The target is a glutathione S-transferase domain protein from Actinomycetes.

Target sequence: MIFHLAFVADWDAAQAPGEYTVSTRGASLADVGFIHCSTAEQWRGVRERFYADVLAADLVLLSIDPTGLDVRHEPPAPGAEELFPHLYGPLPVSAVTGTAPVE

Starting nanobody, numbered sequentially rather than by an antibody scheme: QVQLQESGGGLVQAGGSLRLSCAASGNTDKIHPVGWYRQAPGKEREFVAAILKSGITDYADSVKGRFTISRDNAKNTVYLQMNSLKPEDTAVYYCASNMYVYWGQGTQVTVSS

All structures and binding outcomes here are computed predictions, with no experiment behind them.

What do Y100L + Y102L, both in the binder's CDR3, do to the starting design, our first baseline?

Result: Predicted binding is greatly reduced. In the baseline, Y100 rests against target F50 and P76, while Y102 only grazes target D31. The candidate cannot be placed reliably on the target. Leucine keeps hydrophobicity but gives up the flat ring, which probably matters more at the better-packed position 100.

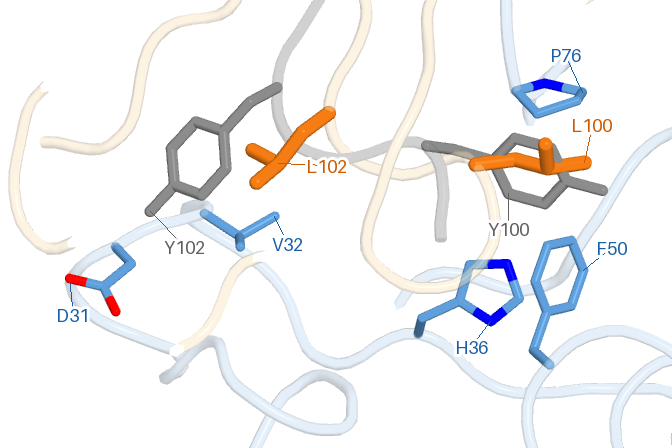
Y100L + Y102L near target D31, F50 and P76, with old side chains gray, new ones orange and target residues blue. The close-ups each come from a single predicted structure, whose polar contacts are dashed; the text counts only contacts that most of the models share.

How does the baseline respond to L52Y + V101Y?

Result: The modelled interaction gets much weaker, and no dependable binding arrangement emerges. Binder L52, in CDR2, normally lies against target F50, A52 and D53, and V101, in CDR3, against target T24, A27 and V32. Both are aliphatic residues already in close contact, so a tyrosine ring may overcrowd either site.

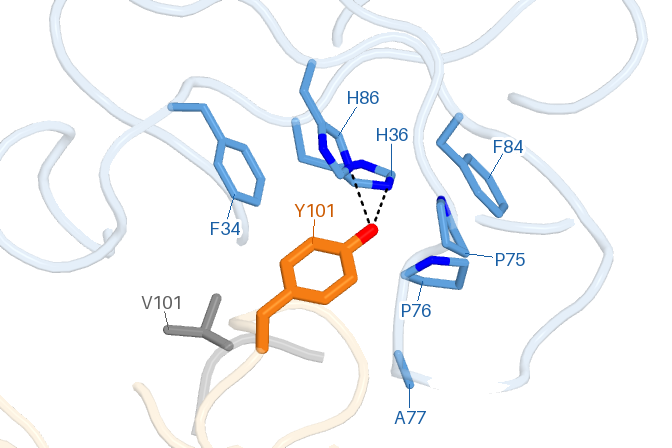
V101Y with target F34, H36, P76 and F84.

What follows from S54N + Y100E?

Result: Predicted binding is reduced. In CDR2, S54 hydrogen-bonds to target D53, whereas asparagine merely touches it. E100 still reaches target F50 and P76, but puts a charge against nonpolar rings. Elsewhere, binder D58 loses its salt bridge to target R49, and binder W103 gains a hydrogen bond to the target's P76 backbone. Either edit could explain the decline.

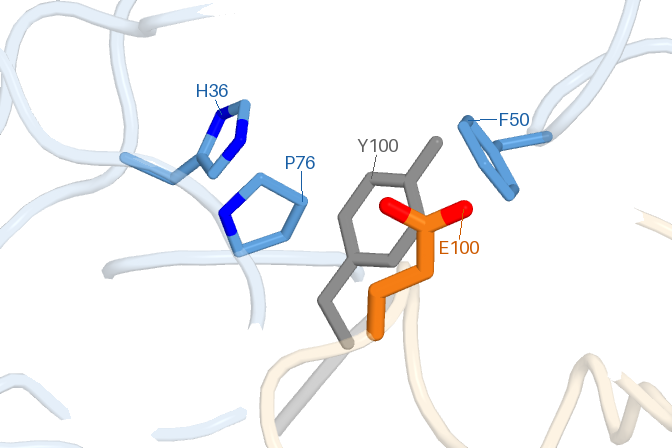
Y100E beside target H36, F50 and P76.

What is the effect of L52V + Y100R?

Result: Predicted binding falls sharply, leaving the candidate's position uncertain. Valine has less reach than the leucine that meets target F50, A52 and D53. Arginine replaces the ring on target F50 and P76 with a flexible, charged chain. Both edits plausibly erode the packing around F50.

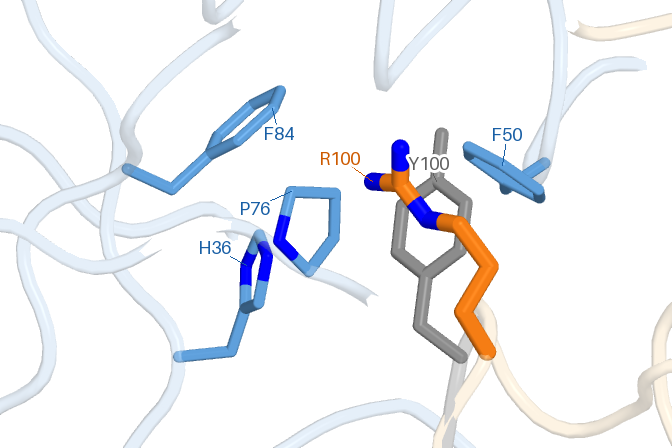
Y100R among target H36, F50, P76 and F84.

How does a candidate with I56T + N98H compare?

Result: Its modelled interaction is far weaker, with no trustworthy structure for the complex. The baseline's I56, in CDR2, leans on target D53. Its N98, in CDR3, hydrogen-bonds through its backbone to target T24 and also bonds to the backbone of target R25. Histidine may not preserve that geometry, while threonine offers less nonpolar surface than isoleucine.

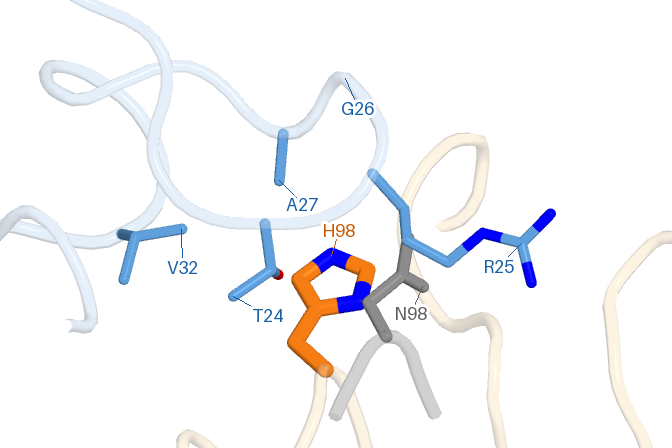
N98H along target T24, R25, G26 and A27.

What happens with K53Y + Y100W?

Result: Predicted binding is improved, and this candidate becomes the baseline. Binder position 53, in CDR2, keeps its backbone hydrogen bond to target D53. W100 retains the tyrosine's contacts with target F50 and P76 and extends to H36 and F84, while binder R45 gains packing against target G79. The larger indole probably fills this ring-lined pocket better, although the edits are not tested apart.

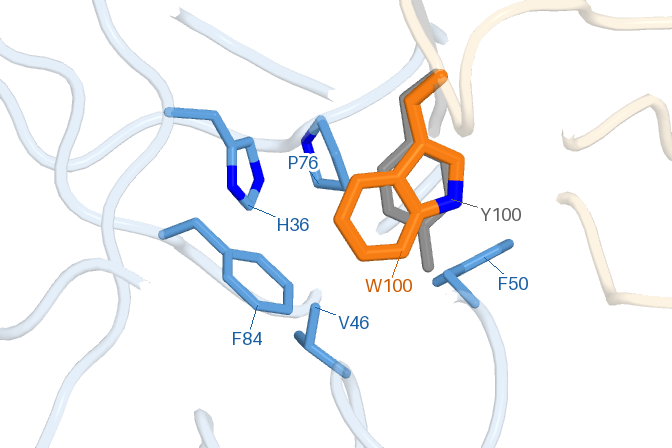
Y100W with target H36, V46, F50, P76 and F84.

Where do the CDR2 edits Y53F + D58L lead?

Result: The modelled interaction weakens drastically, and the binder has no convincing placement. Y53 bonds to target D53 through its backbone, which phenylalanine could also do. Leucine, however, cannot reproduce D58's salt bridge with target R49. That makes D58L the likelier cause, without establishing it.

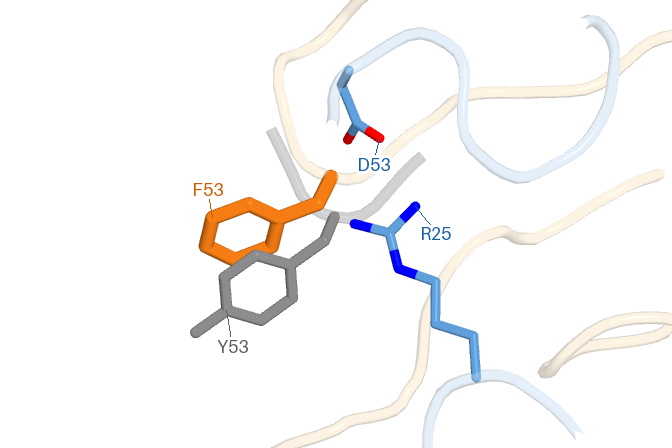
Y53F near target R25 and D53.

What do V101I + Y102M do in CDR3?

Result: Predicted binding is strongly reduced, and the complex cannot be modelled with confidence. V101 sits against target T24, A27 and V32, where even one extra carbon may be awkward. Y102 only brushes target D31, so its contacts offer little explanation, though its ring might support the loop's shape.

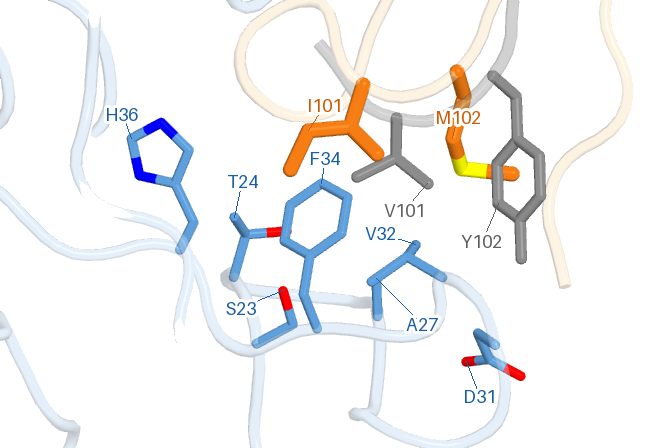
V101I + Y102M with target T24, A27, D31 and V32.

How do L52Y + I56L fare?

Result: The modelled interaction is much weaker, again without a reliable docking arrangement. L52Y puts a bulky ring where leucine meets target F50, A52 and D53. I56L keeps the size of the residue touching target D53 but moves its branch point. L52Y has now appeared in two such candidates, suggesting a poor fit, though never as a lone edit.

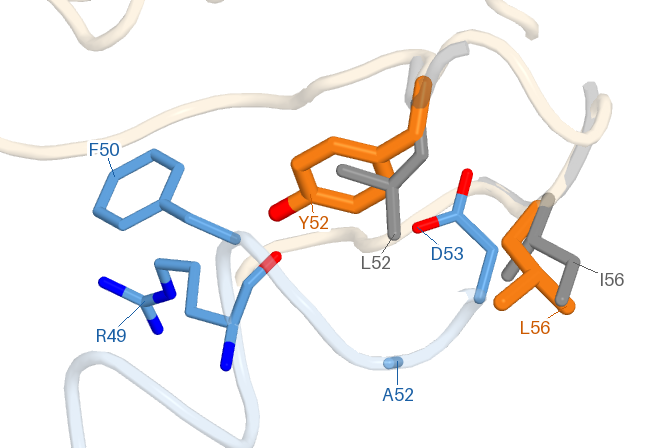
L52Y + I56L laid onto the baseline's pose, with target R49, F50, A52 and D53.

What comes of M99L + V101I?

Result: Predicted binding drops steeply. L99, in CDR3, touches target T24, F50 and Y51, just as methionine does. I101 keeps target T24 and V32 but exchanges A27 for F34. Farther away, binder R45 stops packing against target P78 and G79, and Y53 loses its backbone bond to target D53. The binder may be seated differently, but these contacts do not clearly account for so large a drop.

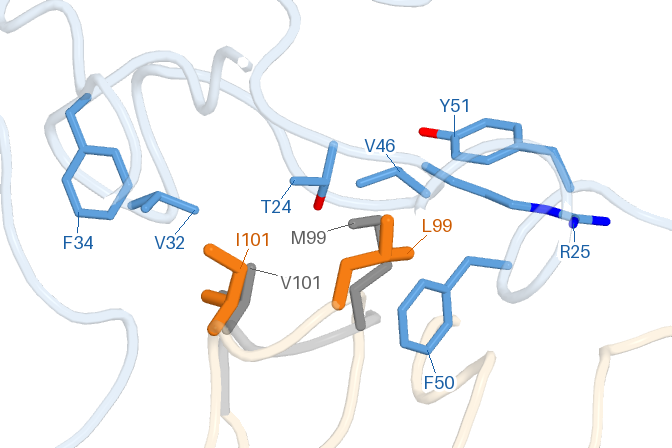
M99L + V101I with target T24, V32, F34, F50 and Y51.

What does the pair P33D + M99Q bring?

Result: The modelled interaction gets stronger, and both edits enter the baseline. In CDR1, D33 keeps proline's contact with target F50 but not with R25. Neighbouring binder H32 now packs against R25 and hydrogen-bonds to it, perhaps because removing proline frees the loop. Q99, unbranched near the backbone like methionine, keeps target T24 and F50 but releases Y51. Binder I56 also gains target A52.

The R45 packing and Y53 bond lost in the previous candidate disappear here too, so those losses alone are unlikely to explain its decline.

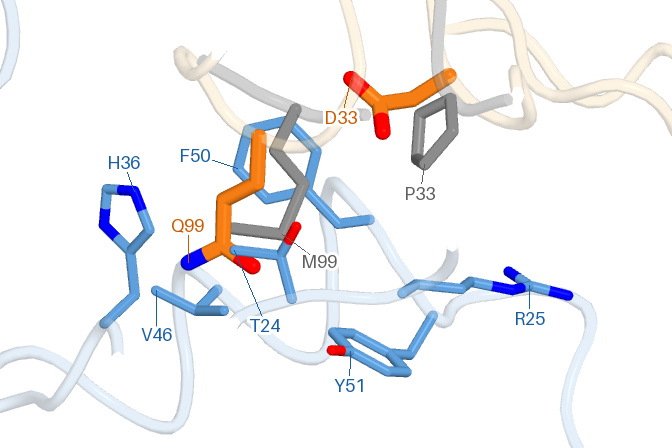
P33D + M99Q near target T24, R25, F50 and Y51.

How does the new baseline take H32Y + A50I?

Result: Predicted binding is improved, so both edits carry forward. Y32 gives up histidine's hydrogen bond to target R25 but lies against both R25 and G26. In CDR2, A50 scarcely reaches target R49, whereas I50 contacts R49 and F50, both on a helix. Binder V101 also gains packing on target T24. The D58 salt bridge to target R49 disappears, suggesting that better surface coverage can outweigh polar bonds here.

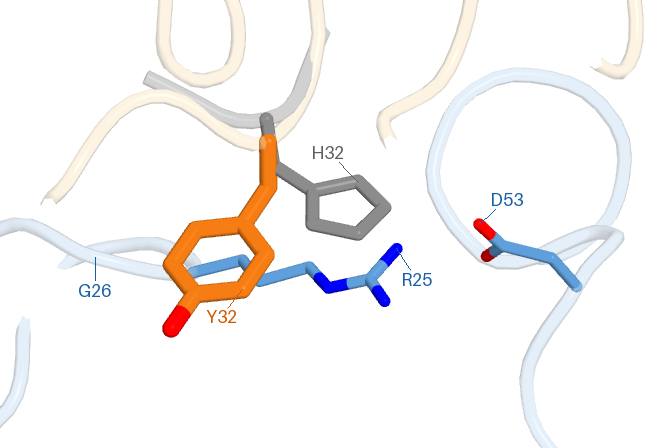
H32Y beside target R25, G26 and D53.

What changes with S54D + Q99F?

Result: The modelled interaction gets far weaker. S54's side-chain hydrogen bond to target D53 gives way to a backbone bond, and the new aspartate brings two negative charges close together. F99 adds target H36 and V46 to T24 and F50. Binder Y53 regains its backbone bond to target D53, but binder D33 loses target F50. Charge repulsion is a plausible cause, as is crowding by F99 beside W100. Extra contacts do not guarantee a better design.

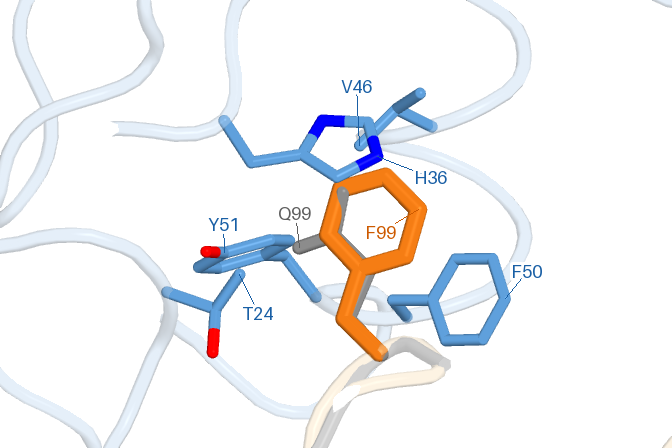
Q99F among target T24, H36, V46, F50 and Y51.

What about Y53F + Y102W?

Result: Predicted binding is essentially unchanged, and the baseline stays. Either ring at binder position 53 only skims target D53. W102 settles against target A27 and D31, which tyrosine hardly reaches, and binder K30 forms a salt bridge with target D31. These additions bring no clear benefit. The tolerance of Y53F here fits the earlier suspicion of D58L, although the baseline has since changed.

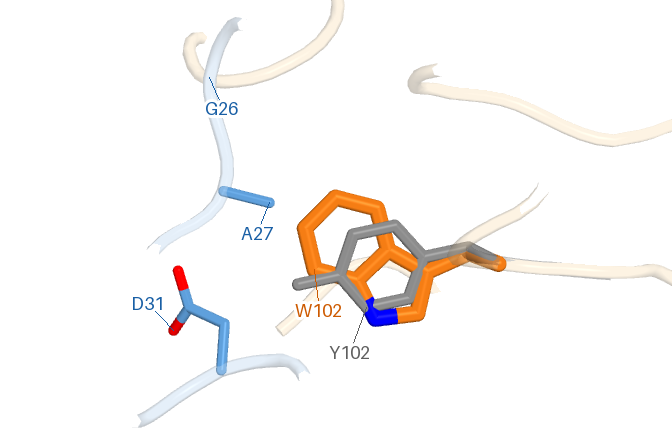
Y102W next to target G26, A27 and D31.

How do I56T + W100F affect the interface?

Result: Predicted binding is greatly reduced. T56 nearly lets go of target A52 and D53, which isoleucine covers. F100 keeps target F50 and P76 but no longer reaches H36 and F84, and binder V101 loses target T24. Both edits shrink a side chain, so thinner packing at either site could be responsible.

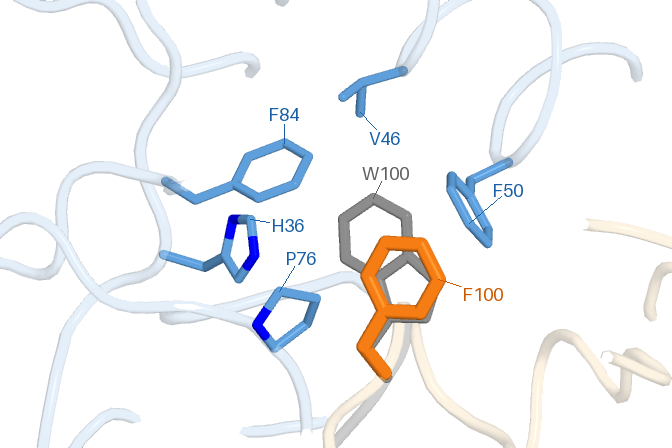
W100F with target H36, F50, P76 and F84.

What is the outcome of I56D + W100T?

Result: The modelled interaction weakens severely, with no credible placement of the binder. Aspartate would put a negative charge where I56 meets target A52 and D53. Threonine is presumably too small for the space W100 occupies among target H36, F50, P76 and F84. The baseline is retained.

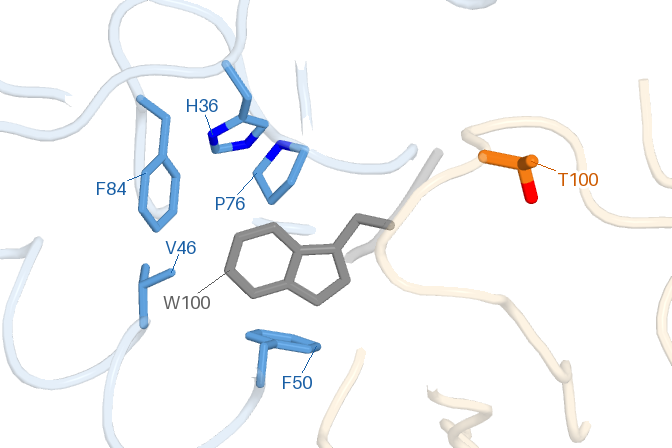
W100T laid onto the baseline's pose, with target H36, F50, P76 and F84.

The best design overall carries H32Y + P33D + A50I + K53Y + M99Q + Y100W. Its interface is modelled with confidence, and its predicted binding is greatly improved over the start.

Final sequence: QVQLQESGGGLVQAGGSLRLSCAASGNTDKIYDVGWYRQAPGKEREFVAIILYSGITDYADSVKGRFTISRDNAKNTVYLQMNSLKPEDTAVYYCASNQWVYWGQGTQVTVSS

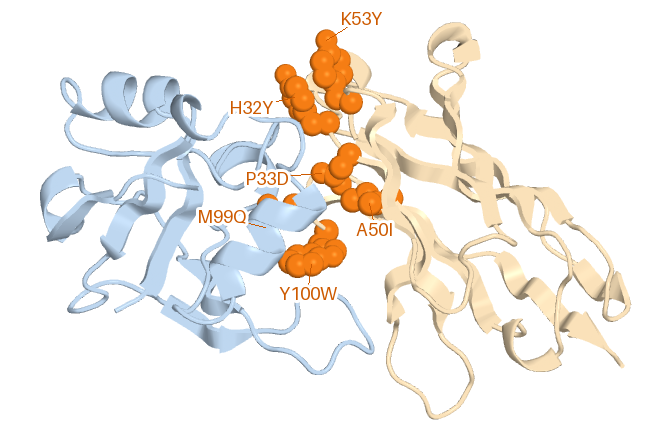
The whole final complex, with the target pale blue, the binder pale orange and side chains that differ from the start as orange spheres.

The predictions favor a binder that surrounds target F50, here with D33, I50, L52, Q99 and W100. Position 100 appears to want a large aromatic side chain, with tryptophan also reaching target H36, P76 and F84. Medium aliphatic residues suit positions 50, 52 and 56, along target R49, F50, A52 and D53. A slender side chain such as glutamine suits position 99, and compact valine suits 101, against target T24, A27 and V32.

Around this core, the predictions favor tyrosine at 32 over target R25 and G26, a small hydrogen-bonding serine at 54 facing target D53, and asparagine at 98 bonding to target T24 and R25. The unedited framework contributes too, with F47 on target R49 and E44, R45 and W103 along the target loop from A77 to E81. Positions 53 and 102 tolerate an exchange of aromatic rings.

The changes to avoid are smaller or charged residues at 100, acids at 54 or 56 near target D53, resizing L52, enlarging V101, leucine or phenylalanine at 99, and leucine at 58. Because every candidate pairs two edits, these preferences remain inferences about the individual positions.